Client: The target is the DUF6950 domain-containing protein from Limimaricola cinnabarinus: MAGRLQRGTHDCLTAACATSLALWGRDPLAGGPPRYRTFTAAQRIIRAAGGILAWSRQTFEGAGMRLTDTPGPGDLALIETSRAKGGATYALCIGTGEYAAKATDGLAIVQGEIIGAWAWE

My starting minibinder is: QIIIPFKDGLSDEELFDEVIEELKKRGYKESQIAILAVIEVIFAKINGLSKKEIEEIKKMRGLSKEERIKFNEELAKKLMKKAKEKAKN

Folding the sequences together gives this model.
């Protein structure tokens, strides 16, 4: 179920990456955000990379981030939020297995299994 | 799922201070409070910027997106330092 693009994943991606840039001075989207006009086009980009984790790894590690099993506060994460629907969200680690993700009306504190996590060093 | 809502009509520093106090009342750890409050302010600014960007572009000639990003970086650093000082007191 992991590796599928959800509708709204783009908004949480851009918010998490902009926050990482603000916190650390480096942009996880150094090559620019993905360009797409439709949900279908976004899914094609993700599938071509081999899934959302593969795309995320190519993008963030290509920008100079390091994949880590033990993210600290402010580190970038991709969190599985619904196994049944393959739901995932980009977020920032806040310690103790909790993550901050942007929602429409605020900051959502989420828990979930780490699909991947990245730090700048 | 817990939501820390965005609040209209507050400056960045006012929102930061309110979020700090709210997180303390909710019992979050000191180590989490600082980073959460900074992220909330950044998320709120990103959210407000996307809605207000058209109006501010009309008013503020010469500022690039890069200049605004740098401003947010400096803001985040300032708030992180302030949060650490407040958490000790």

Consultant: Every structure and binding outcome here comes from computation rather than measurement.

Client: Would ordering asparagine in place of Phe6 give me a better binder?

Consultant: No, a far worse one is predicted. This loop phenylalanine rests against the target's Lys102, Asp105 and Gly106. Small, polar asparagine probably cannot cover that surface, though no reliable complex emerges to confirm it.

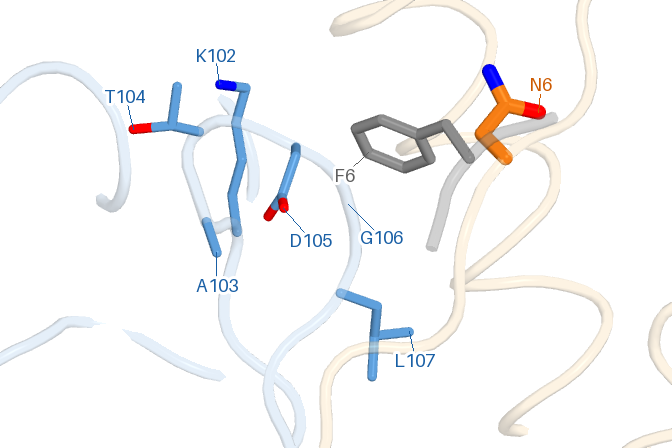
Asparagine (orange) in place of Phe6 (gray), beside target residues Lys102 to Leu107 (blue). The close-ups each come from a single predicted structure, whose polar contacts are dashed; the text counts only contacts that most of the models share.

Client: Is tryptophan in place of Phe6, with methionine in place of Glu40, a gain, a loss or neutral?

Consultant: A large predicted loss. Tryptophan keeps the old contacts and adds the target's Leu107 and a hydrogen bond to its Thr104 backbone. Methionine, like glutamate, touches Leu107. Binder Ile2 and Ile46 lose some packing, but neither replacement can be blamed alone.

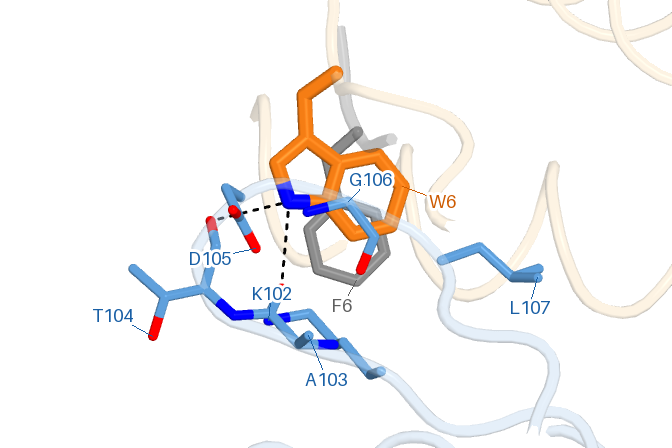
Tryptophan in place of Phe6, near target Lys102, Thr104, Asp105 and Leu107.

Client: How does the variant with tyrosine in place of Phe43 bind, compared with the start?

Consultant: Much more weakly, by prediction. Phe43, on the second helix, sits among the target's Ala15, Leu92, Ala100, Ala101, Lys102 and Leu107. Tyrosine hydrogen-bonds to the Ala100 backbone but loses Leu92, and binder Tyr28 leaves target Ile109. A hydroxyl seems to bring no net benefit in this largely nonpolar pocket.

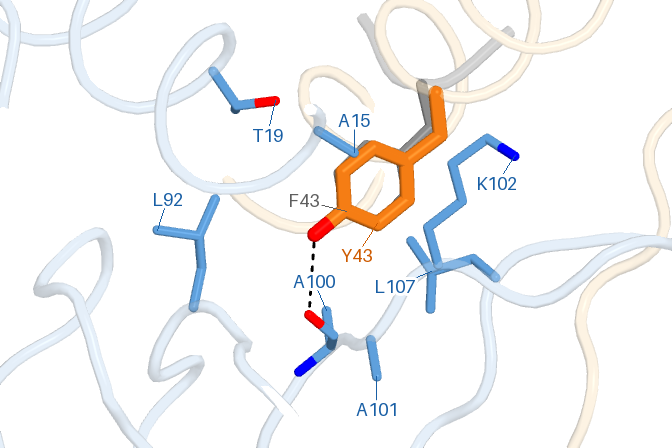
Tyrosine in place of Phe43, among target Ala15, Leu92, Ala100 and Leu107.

Client: How does leucine in place of Phe16, with tyrosine in place of Glu40, look?

Consultant: Promising: predicted binding improves, and both carry forward. Position 16 has no lasting target contact either way. Tyrosine may suit the target's hydrophobic Leu107 better than charged glutamate does, but other contacts shift too, and the credit cannot be divided.

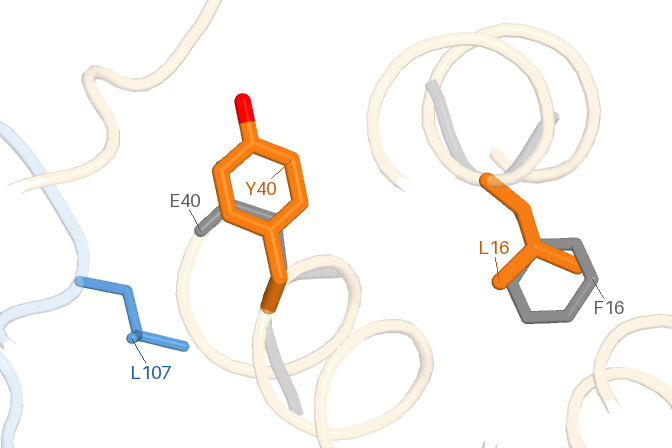
Tyrosine in place of Glu40 and leucine in place of Phe16, with target Leu107.

Client: Would leucine in place of Glu73 improve on the best design so far?

Consultant: No, expect an equivalent binder, so glutamate stays. Leucine gives up the fourth helix's contact with target Gly25, which apparently matters little.

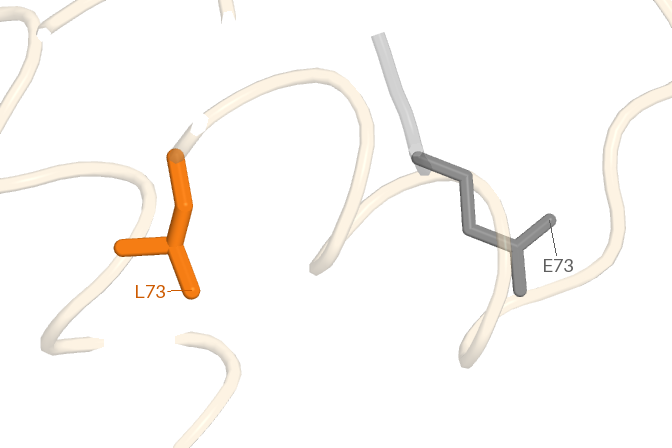
Leucine in place of Glu73, with no target residue close enough to draw.

Client: How would you label tryptophan in place of Ile2, with arginine in place of Met80?

Consultant: A predicted loss. Position 2 keeps its backbone hydrogen bond and packing with target Ile109, and position 80 still only grazes target Leu23. The binder's Gln32, Ile35 and Ile42 each lose a contact, so the added bulk or charge may unsettle the second helix.

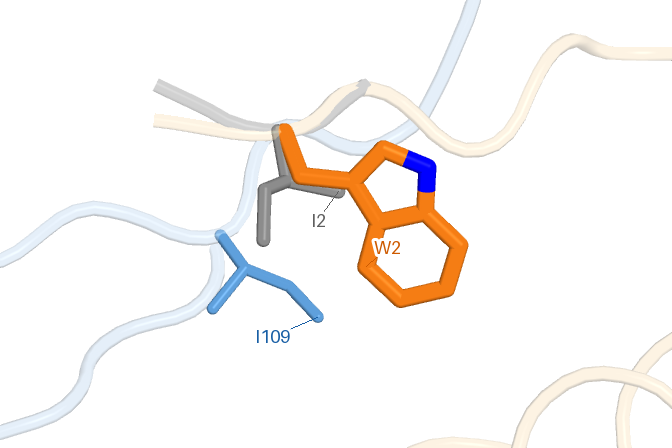
Tryptophan in place of Ile2, beside target Ile109.

Client: How does tyrosine in place of Phe43 compare, now that the binder has Leu16 and Tyr40?

Consultant: It is modelled to bind about as well as the best design so far, which keeps Phe43. Tyrosine again trades target Leu92 for a hydrogen bond to Ala100. Its cost seems to depend on the surrounding sequence, in a way the contacts don't explain.

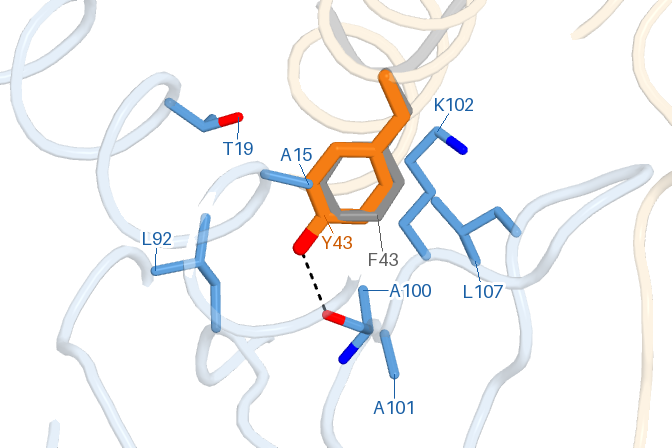
Tyrosine in place of Phe43, with target Leu92, Ala100 and Lys102.

Client: What is the outlook for serine in place of Phe6, with glutamate in place of Leu36?

Consultant: Poor; predicted binding deteriorates sharply, with no trustworthy bound arrangement. Serine removes the loop's aromatic ring, while glutamate puts charge where leucine meets the target's Ile94, Leu107 and Ile109. Either could be responsible.

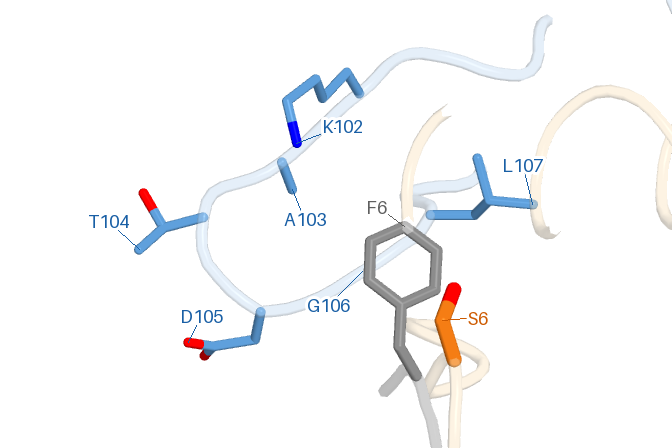
Serine in place of Phe6, near target Lys102, Asp105 and Gly106.

Client: Would proline in place of Asn47 give me a better binder?

Consultant: No, a worse one is expected. Asparagine hydrogen-bonds to the target's Lys102 and Thr104 backbone. Proline makes neither bond, merely brushes Lys102, and may also distort the helix.

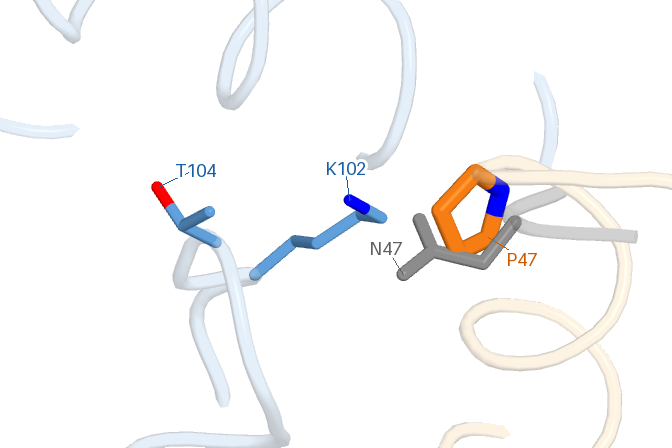
Proline in place of Asn47, beside target Lys102 and Thr104.

Client: Gain, loss or neutral for tyrosine in place of Gln32, with phenylalanine in place of Ile35?

Consultant: A large computed loss. Position 32 exchanges a hydrogen bond to target Glu98 for contact with Ile94. Position 35 loses that same isoleucine while keeping the target's Leu23, Pro73 and Gly74. Two rings about a helical turn apart may crowd this patch.

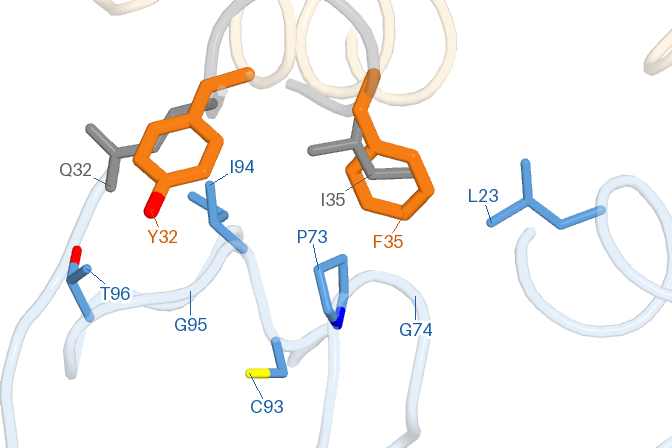
Tyrosine in place of Gln32 and phenylalanine in place of Ile35, near target Leu23, Pro73 and Ile94.

Client: Describe binding with glutamine in place of Leu36.

Consultant: It is predicted to be far weaker, and the binder finds no convincing placement. Glutamine is near leucine's size but polar, which suggests that the target's Ile94, Leu107 and Ile109 need a hydrophobic partner. The earlier glutamate variant fits that reading.

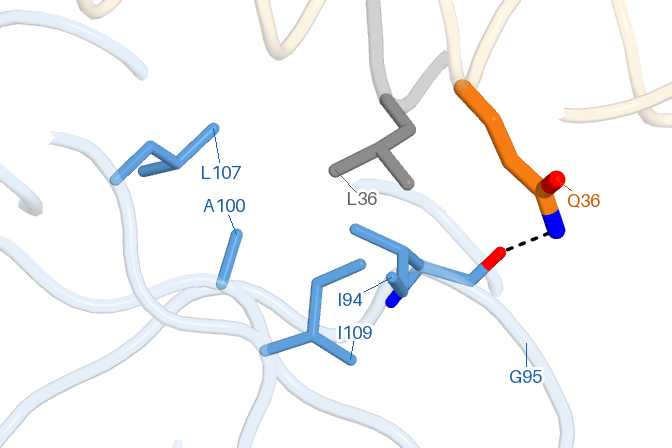
Glutamine in place of Leu36, facing target Ile94, Leu107 and Ile109.

Client: How does phenylalanine in place of Leu49 look?

Consultant: Promising: modelled binding improves, so Phe49 joins the best design so far. Leucine in this loop makes no consistent target contact, whereas the longer ring reaches target Asp105. That added surface plausibly outweighs the packing lost at binder Ile3, Ile42 and Ile46.

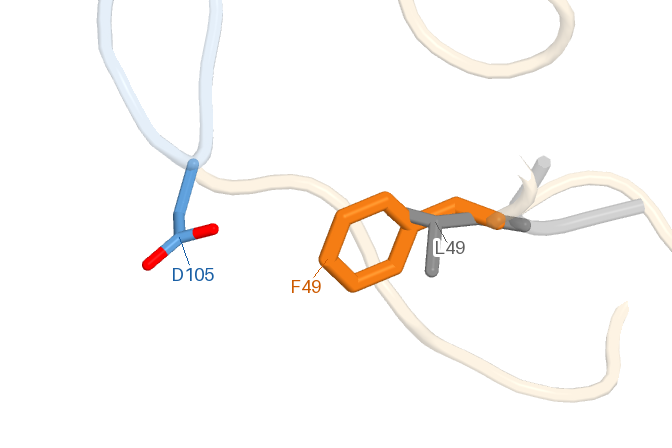
Phenylalanine in place of Leu49, beside target Asp105.

Client: Would ordering leucine in place of Met60, with alanine in place of Arg61, get me a better binder?

Consultant: No, a worse one, by prediction. Neither position steadily touches the target before or after, and binder Asn47 even gains a hydrogen bond, so the contacts leave this unexplained.

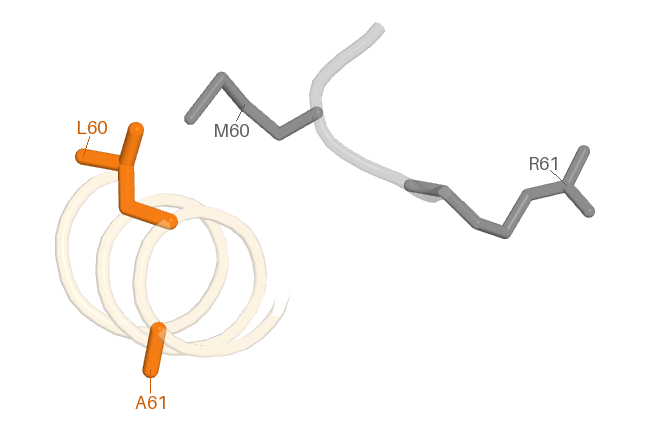
Leucine in place of Met60 and alanine in place of Arg61, with no target residue nearby.

Client: What label fits isoleucine in place of Val38, with valine in place of Ile42?

Consultant: A large predicted loss. Ile38 meets target Leu23 more fully, and Val42 touches target Ala18 as well as Thr19. However, binder Gln32, Ile35 and Ile69 lose contacts, so redistributing bulk may change how the helices sit.

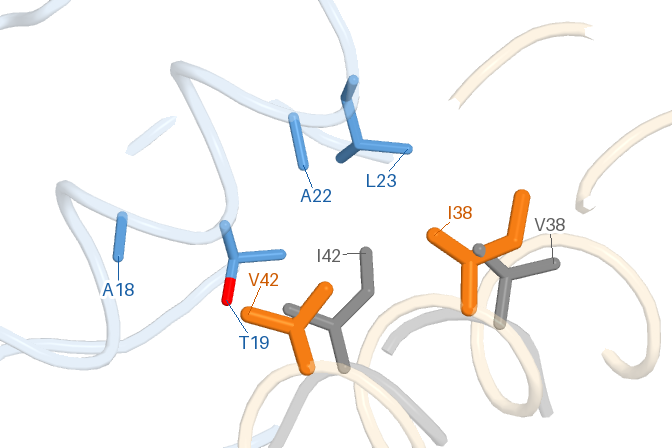
Isoleucine in place of Val38 and valine in place of Ile42, near target Ala18, Thr19 and Leu23.

Client: How does alanine in place of Arg68 compare with the best design so far?

Consultant: It is expected to bind more weakly. Neither side chain holds a target contact, so the interface offers no explanation. Arginine might help the binder's own fold.

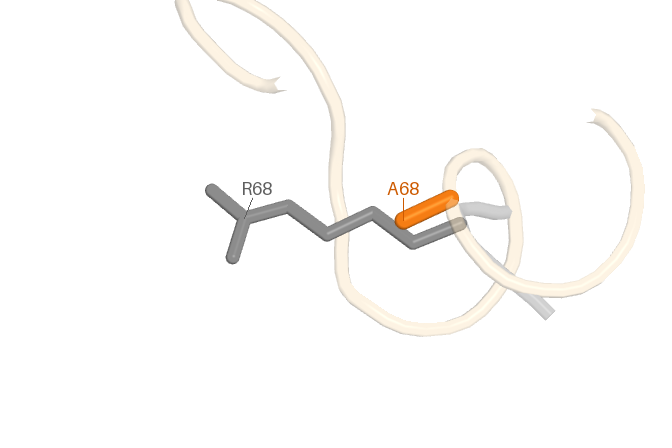
Alanine in place of Arg68, with no target residue within drawing range.

Client: And how does alanine in place of Arg61 look alone?

Consultant: Poor; computed binding deteriorates although target contacts stay the same. Losing this arginine is enough to hurt without the Met60 replacement, perhaps through an effect on the binder's loop or charge.

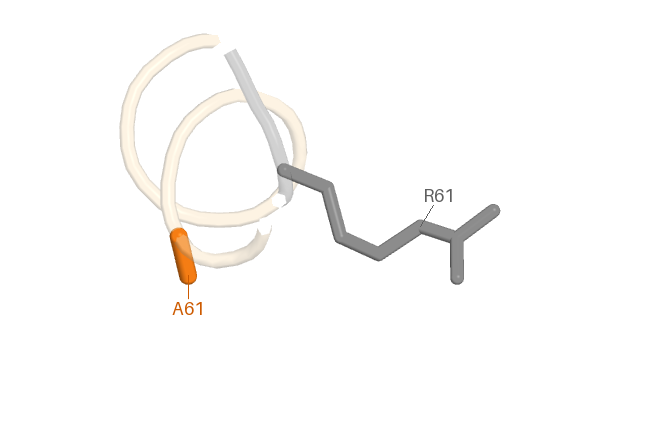
Alanine in place of Arg61, with no target residue close by.

Client: Would alanine in place of Ile39, with valine in place of Ile42, make a better binder?

Consultant: No, the prediction is worse. Ile39 nestles among the target's Thr19, Leu92, Ala100 and Leu107, while alanine only skims Thr19 and Leu107, probably leaving a gap. Val42 again adds target Ala18, and binder Gln32 loses its hydrogen bonds. Neither replacement is isolated here.

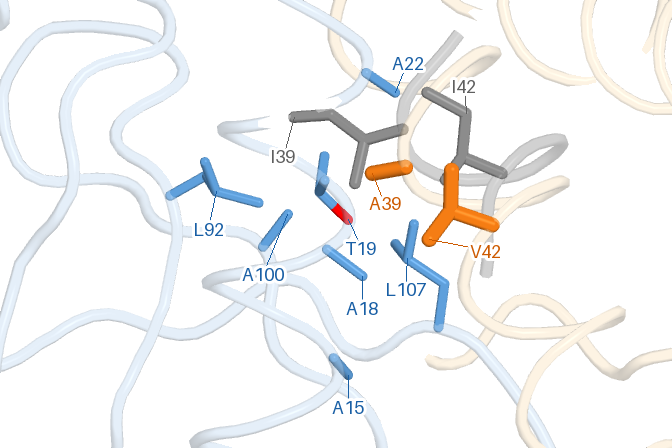
Alanine in place of Ile39 and valine in place of Ile42, near target Thr19, Leu92 and Leu107.

Client: Which design comes out best overall?

Consultant: The one carrying Leu16, Tyr40 and Phe49, predicted to bind far better than the start, with a confidently modelled interface: QIIIPFKDGLSDEELLDEVIEELKKRGYKESQIAILAVIYVIFAKINGFSKKEIEEIKKMRGLSKEERIKFNEELAKKLMKKAKEKAKN

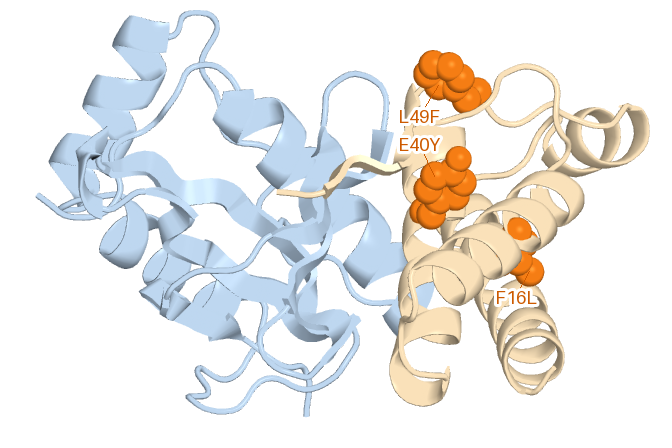
The final complex, with the target pale blue, the binder pale orange and side chains that differ from the start as orange spheres.

Client: What does this target want from a binder?

Consultant: The predictions favor a binder strand whose Ile2 and Ile4 backbones pair with target Ile109 and Leu107, followed by phenylalanine at 6. On the second helix they favor hydrophobic Ile35, Leu36, Ile39, Ile42 and Phe43, flanked by hydrogen-bonding Gln32 and Asn47. They also prefer Phe49 against target Asp105, and Tyr40 together with Leu16.

They argue against small polar residues at 6, polar ones at 36, proline at 47, paired rings at 32 and 35, and alanine at 61 or 68, even though those arginines lie off the interface. Tyrosine at 43 is neutral at best, and both variants with valine at 42 fare worse, though neither tests it alone.